Client: The target is a thioesterase from Actinomycetota, with this sequence: MSIEPPTDRSAYDFSHRIRVRFAETDAMGIVHHSRYLPYLEEARVEYLRHIGHPYHEIRAEGVDMAVLEAGVQYRQPLKFDDLVDVHVAMGPITRATFQMVYLLTVGEIVHSTGITVHGAVTPEGRPTRLPAWLRGFSNEAPGT

The starting minibinder is: MLELLERYRDANGDYVLRWRDLDAPGAPDPIVIVRPMPDGSLIYIYRNPKKGDYFETAADIARFVAENN

Computed backbone of the complex, before any changes:
């Protein structure tokens, strides 16, 4: 992972709201760190739908977007019944991988940041090219 | 099913754990790195995470981190 996610919500262009369910919390009502990755996944799927590339259509074209790496920084716990806004933005894109960045807030308070690194794979799990539409989100190359 | 293969503290003080995915021979090993930050927060880094089995690794991670506090 090569980028620390921004903590300023203005850096993000999409958000998805999730209500923390009782089943996701421990006996103290706190969301365990292992439950955050499903929250990122849900927001990622909705982001892809929002930009016109719903995940089921990507899979129908023979591409899975595998999570190669994920990072989450836990600053303040999420609790049962919190309304969490998961803010999403596209990060750096290479020929073989792309990153997404996440900011989790409850109201105006930052609770966590996240990053995921994705690769395109075939149904058999072999590496394949990223979908062509992803080039529309490329960061400008250094020195150009 | 994940089988814990190793756990150690690295030179940066990070907790490192690696498993073998017994359901997917030949897949890259899942790895989790837990990095304590100076402000008291933790960063969790998941490499090659096994889809749908995040909870299976949580107990191994919690036990390792607790044993070294």
């Amino acid at each position: 992972m090569s980028i620390e996610p921004p903590t300023d919500r203005s850096a993000y262009d999409f958000s998805h709201r999730i209500r923390v369910r009782f089943a996701e919390t421990d006996a103290m009502g706190i969301v365990h760190h292992s439950r955050y990755l499903p929250y990122l996944e849900e927001a990622r799927v909705e982001y892809l739908r929002h930009i016109g590339h719903p995940y089921h259509e990507i899979r129908a074209e023979g591409v899975d977007m595998a999570v190669l790496e994920a990072g989450v920084q836990y600053r303040q716990p999420l609790k049962f019944d919190d309304l969490v806004d998961v803010h999403v933005a596209m990060g750096p894109i290479t020929r073989a991988t792309f990153q997404m960045v996440y900011l989790l807030t409850v109201g105006e308070i930052v609770h966590s940041t996240g990053i995921t690194v994705h690769g395109a794979v075939t149904p058999e799990g072999r590496p394949t090219r990223l979908p062509a539409w992803l080039r529309g989100f490329s960061n400008e190359a250094p020195g150009t | 099913m994940l089988e814990l293969l190793e756990r150690y503290r690295d030179a940066n003080g990070d907790y490192v754990l690696r498993w073998r995915d017994l359901d997917a021979p030949g897949a890259p090993d899942p790895i989790v790195i837990v990095r304590p930050m100076p402000d008291g927060s933790l960063i969790y880094i998941y490499r090659n995470p096994k889809k749908g089995d995040y909870f299976e690794t949580a107990a191994d991670i919690a036990r390792f981190v607790a044993e070294n506090n």

Consultant: All the structures and outcomes here are computed predictions, not laboratory measurements.

Client: What does N48G do to the binder?

Consultant: The binder's Asn48 sits in a loop and makes a backbone hydrogen bond with the target's Leu68. With glycine there, computed binding goes down sharply from the starting design. The variant has no reliable placement on the target, so its contacts are unknown. Glycine can make the same bond, but its flexibility may loosen the loop.

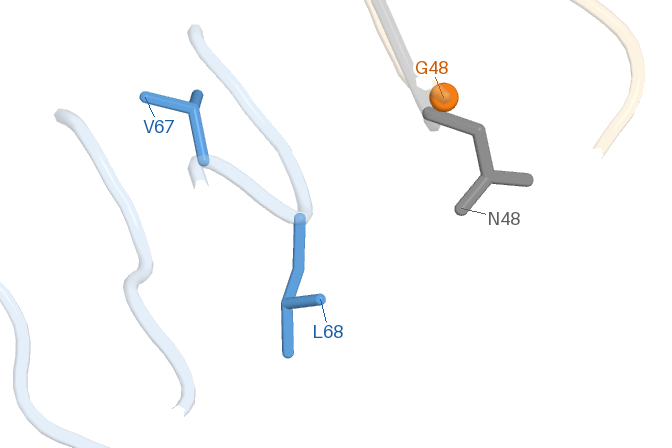
The N48G swap near target Val67 and Leu68, with the old side chain in gray, the new residue in orange and the target's residues in blue. The close-ups each come from a single predicted structure, whose polar contacts are dashed; only those that persist from model to model count as bonds in the text.

Client: And R47W?

Consultant: Arg47, on the binder's fourth strand, lies against the target's Glu69 and forms a salt bridge with it. The swap is predicted to destabilize the complex greatly, and no trustworthy arrangement emerges. Tryptophan removes the positive charge, and its rigid ring may fit poorly beside the glutamate.

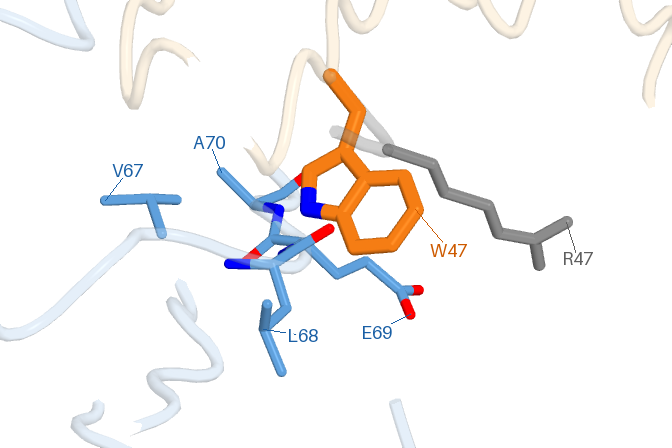
R47W beside the target stretch from Val67 to Ala70.

Client: How about R47P at the same spot?

Consultant: This also replaces the partner of the target's Glu69. Computed binding goes down, and the binder's position is uncertain. Proline has neither a charge nor a backbone amide hydrogen, so it probably sacrifices the salt bridge and suits the strand poorly.

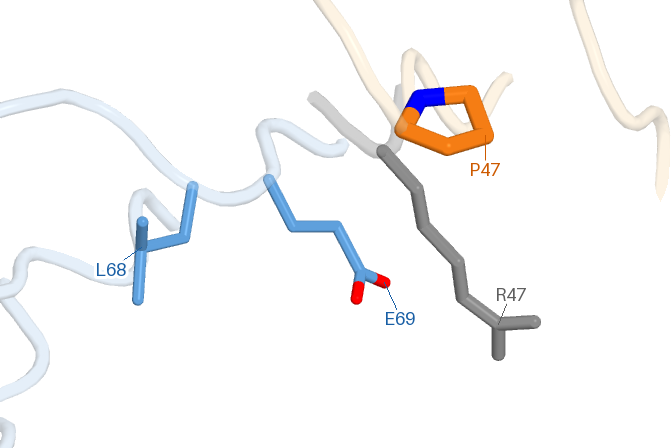
R47P with target Leu68 and Glu69.

Client: What happens with R47S/P49G/T57I?

Consultant: Besides Arg47, this changes the binder's Pro49, a loop residue resting on the target's Val67, and Thr57, in the first helix with no lasting target contact. Together they are predicted to destabilize the complex severely, leaving no dependable structure. Lost charge pairing and a looser loop are plausible causes, but the swaps cannot be judged separately.

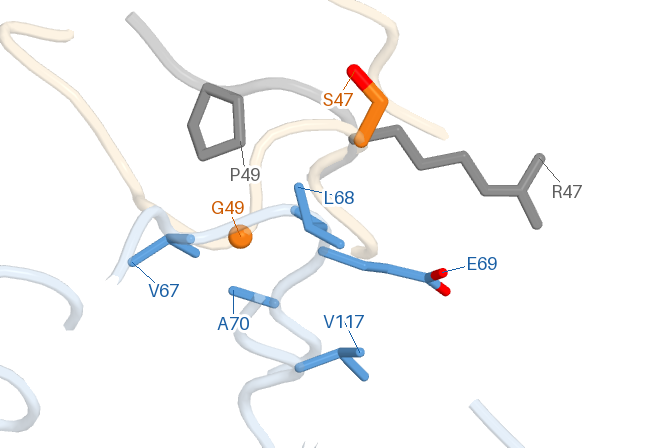
The R47S and P49G swaps, with target Val67 through Ala70 and Val117.

Client: And the combination R47A/K51E/Y54I?

Consultant: Arg47 pairs with the target's Glu69. On the binder's helix, Lys51 grazes target Glu41, while Tyr54 leans on target Ser34 and Leu37. Computed binding goes down for this variant, whose docking is unclear. It removes a salt bridge, puts an acid near an acid and drops an aromatic ring, any of which might contribute.

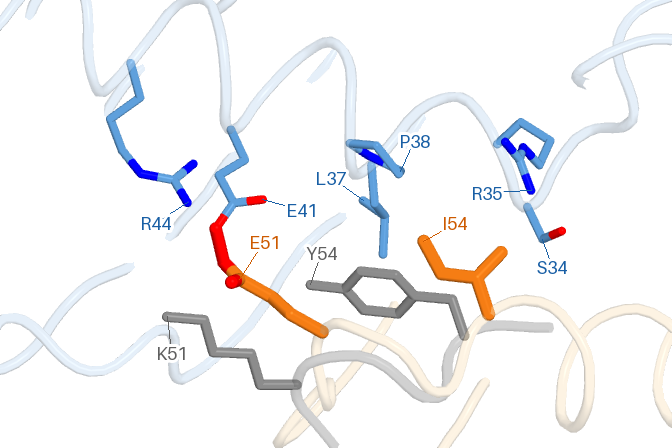
K51E and Y54I, with target residues including Ser34, Leu37 and Glu41.

Client: What about F55E?

Consultant: Phe55, in the binder's helix, only brushes the target's Ser34 and Arg35. Glutamate is predicted to stabilize the complex. Glu55 holds no steady target contact in this variant, so contacts don't explain the gain, though an acid may suit the neighborhood of Arg35 better than a greasy ring. This variant becomes the template, the design on which further swaps are made.

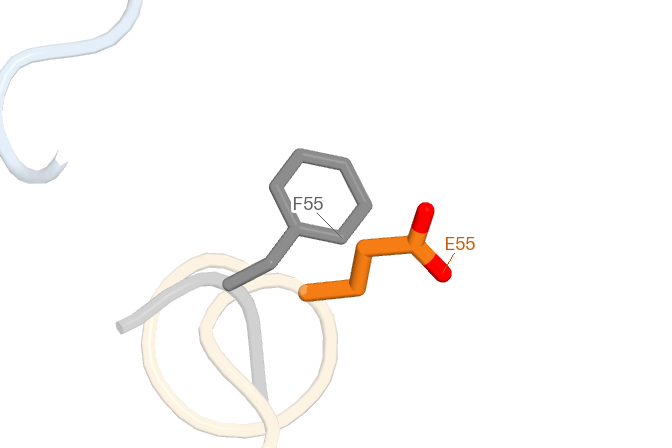
F55E, with no target residue near enough to be drawn.

Client: On that template, what does S41Y do?

Consultant: Ser41, on the binder's fourth strand, hydrogen bonds to the target's Gln73. Computed binding goes down steeply, and the binder cannot be placed with confidence. The site probably has room for a small polar group, whereas tyrosine carries its hydroxyl at the far end of a bulky ring.

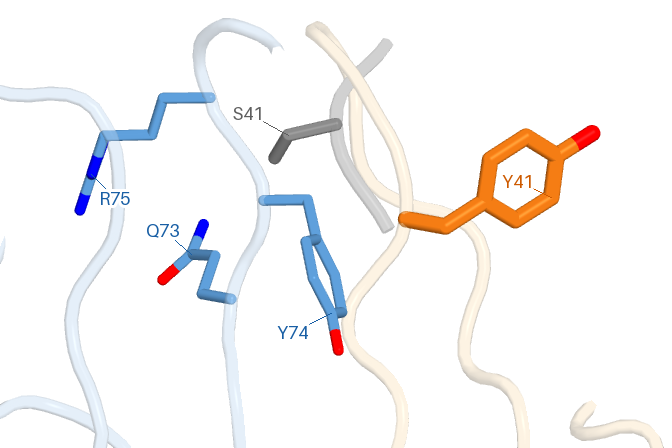
S41Y alongside target Gln73, Tyr74 and Arg75.

Client: How does Y46I fare?

Consultant: On the same strand, the binder's Tyr46 hydrogen bonds to the target's His33 and Tyr74, nestles against His33, Leu37 and Ala70, and pairs with the backbone of Ala70. Isoleucine is predicted to destabilize the complex. It keeps the backbone bond and the Leu37 contact but loses the rest, likely because it lacks tyrosine's reach and hydroxyl.

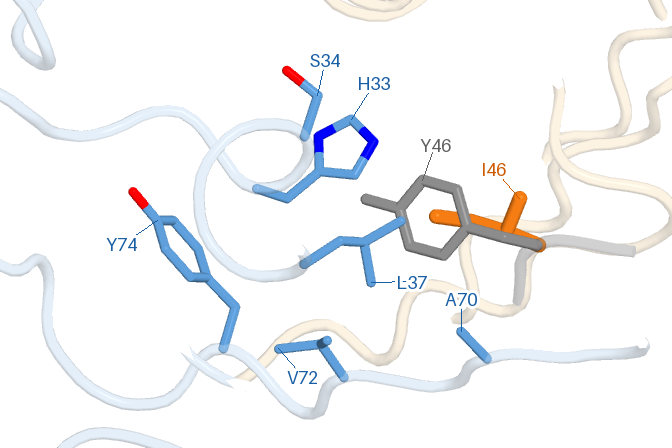
Y46I among target residues including His33, Leu37, Ala70 and Tyr74.

Client: And next door, I45V?

Consultant: The binder's Ile45 touches the target's Met1 and Glu69. With valine, computed binding goes down. Val45 still meets Glu69 but no longer reaches Met1, which suggests that isoleucine's extra carbon provides useful packing.

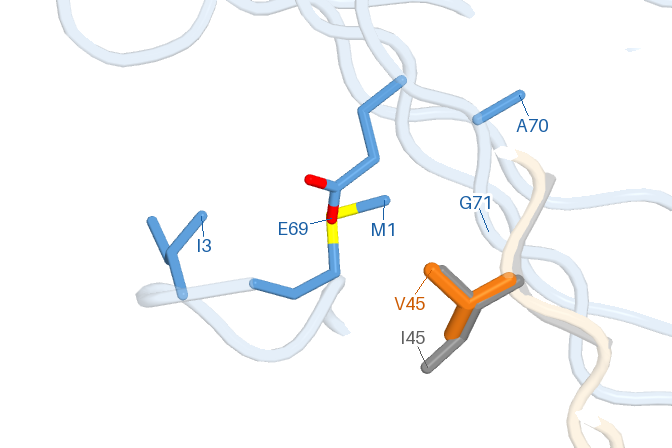
I45V with nearby target residues, including Met1 and Glu69.

Client: What does Y46E give?

Consultant: Again this replaces the binder's ring that meets target His33, Leu37, Ala70 and Tyr74. The swap is predicted to destabilize the complex. Like isoleucine, glutamate retains only the Leu37 contact and the backbone bond to Ala70. A flexible, charged side chain seems a poor substitute for a ring on this partly nonpolar patch.

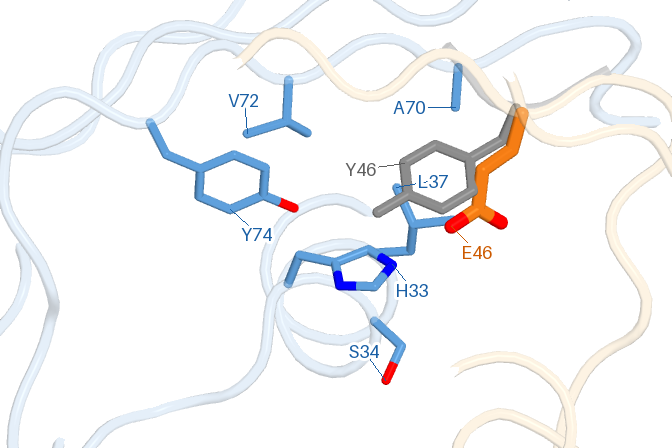
Y46E facing target residues including His33, Leu37, Ala70 and Tyr74.

Client: What about N48Y?

Consultant: In the template, the binder's Asn48 still has its backbone bond to the target's Leu68. Computed binding goes down with the swap. Tyr48 only skims Leu68 and the bond is gone, although the binder's Tyr54 gains contact with target Pro38. Taken with the glycine variant, this suggests that asparagine supports a loop shape that lines up the backbone.

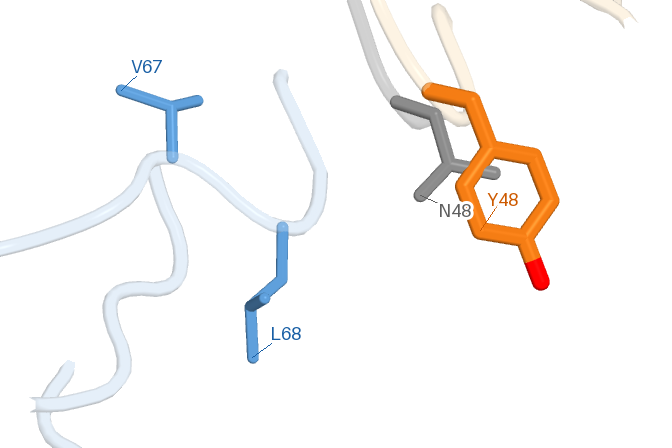
N48Y next to target Val67 and Leu68.

Client: And A62D?

Consultant: Ala62 lies in the binder's helix and has no consistent contact with the target. Aspartate there is predicted to stabilize the complex. Asp62 hydrogen bonds to the target's His32 and His33. Elsewhere, binder Ile61 now meets His33 and binder Tyr54 meets target Pro38, while binder Tyr46 loses its hydrogen bond to target Tyr74. The carboxylate, a good acceptor for histidines, probably anchors this part of the helix. The template now carries F55E/A62D.

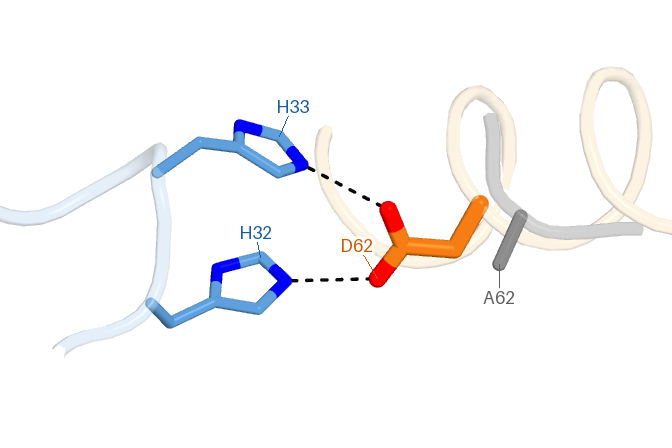
A62D with target His32 and His33.

Client: What does D39L do?

Consultant: Asp39, in the binder's loop before the fourth strand, forms a salt bridge with the target's Arg75. Computed binding goes down a long way, with no credible bound structure. Leucine is similar in size but uncharged, so the missing salt bridge is the likely cause.

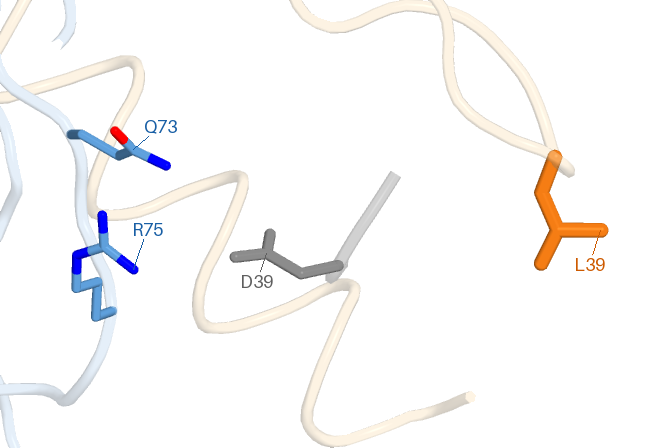
D39L near target Gln73 and Arg75.

Client: How about A58L?

Consultant: Ala58, on the binder's helix, lightly touches the target's His32, His33 and Ser34. Leucine is predicted to destabilize the complex strongly. Leu58 finds no stable contact, binder Tyr54 comes off target Leu37 and Pro38, and binder Ile61 comes off His33. The larger side chain may force the helix away from the target.

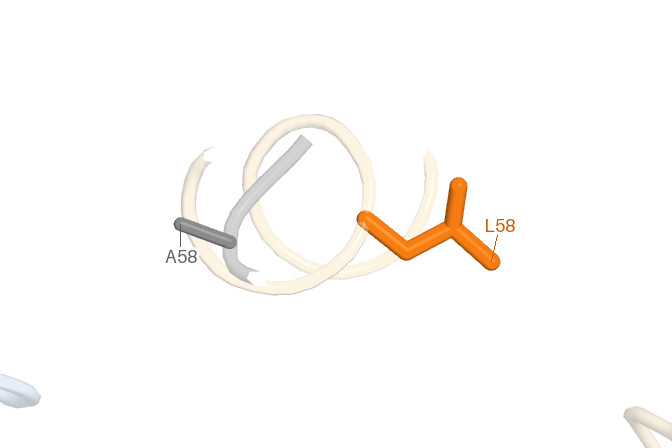
A58L, with no target residue within drawing distance.

Client: What happens with A27S/L42M/D53H?

Consultant: The binder's Ala27, in a loop, and Asp53, in the helix, make no sustained target contact. Its Leu42, on the fourth strand, shares a backbone hydrogen bond with target Tyr74. Computed binding goes up, and all three swaps join the template. Met42 keeps that bond, while Ser27 and His53 still lack steady contacts. Binder Tyr46 loses its packing against target Ala70, as does binder Tyr54 against target Pro38. The contacts don't account for the gain, and no single swap can take the credit.

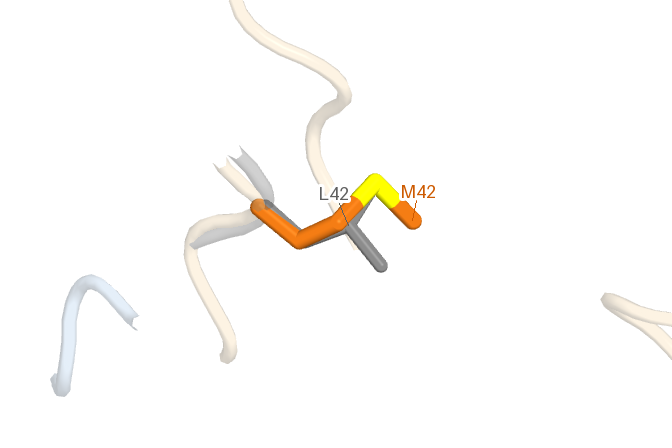
The L42M swap, with no target residue close enough to show.

Client: And D62N?

Consultant: The binder's Asp62 hydrogen bonds to both His32 and His33 of the target. Asparagine is predicted to destabilize the complex. Asn62 bonds only to His33, although binder Tyr46 and Tyr54 regain their packing against target Ala70 and Pro38, respectively. Since the shapes are so alike, the charged carboxylate probably matters for holding both histidines.

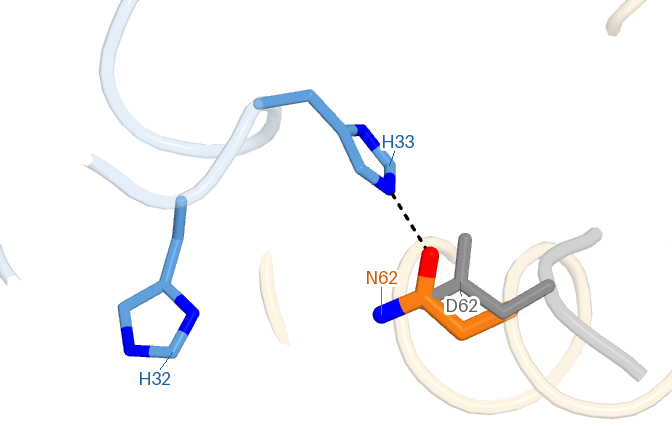
D62N beside target His32 and His33.

Client: What about Y46S?

Consultant: In this template, the binder's Tyr46 rests on the target's Leu37 and pairs with the backbone of Ala70. With serine, computed binding goes down. The backbone bond survives and binder Tyr54 picks up target Pro38, but Ser46 does not reach Leu37. As isoleucine and glutamate also fall short, the position appears to prefer a large aromatic side chain.

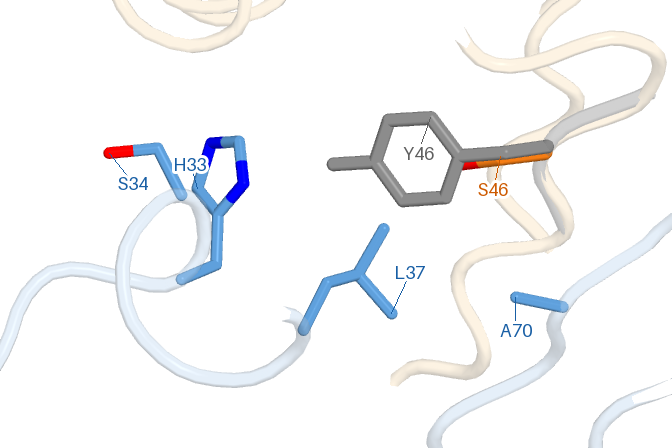
Y46S with target His33, Ser34, Leu37 and Ala70.

Client: Which design comes out best overall?

Consultant: The template carrying A27S/L42M/D53H/F55E/A62D, whose computed binding is far above that of the start. Its sequence is: MLELLERYRDANGDYVLRWRDLDAPGSPDPIVIVRPMPDGSMIYIYRNPKKGHYEETAADIDRFVAENN

Its interface is predicted with confidence. In this complex, the binder's Glu55 forms a salt bridge with target Arg35, and its Lys51 forms another with target Glu41.

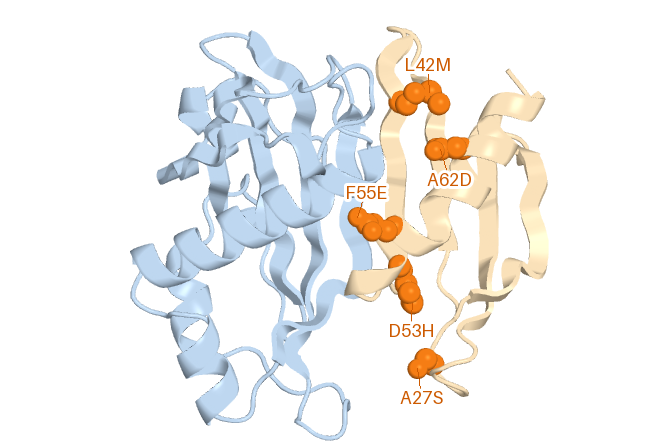
The whole final complex, with the target in pale blue, the binder in pale orange and the side chains that differ from the start as orange spheres.

Client: So what does this target want from a binder?

Consultant: The predictions favor a strand that pairs with the target's own, with backbone hydrogen bonds from binder Met42, Tyr44, Tyr46 and Asn48 to target Tyr74, Val72, Ala70 and Leu68, respectively. Along it, they favor a small polar Ser41 for target Gln73, the full length of Ile45 against target Met1 and Glu69, and an aromatic Tyr46 over target Leu37. Salt bridges flank that stretch, from binder Asp39 to target Arg75 and from binder Arg47 to target Glu69. The binder's Ile43, Tyr44 and Pro49 add packing, though no variant tests them individually.

On the helix, the predictions favor aspartate at position 62 for the target's His32 and His33, glutamate over phenylalanine at 55, and a small residue at 58. They argue against bulk at binder positions 41 and 58, removing the charge at 39, 47 or 62, trimming the side chains at 45 and 46, and putting glycine or tyrosine in place of Asn48.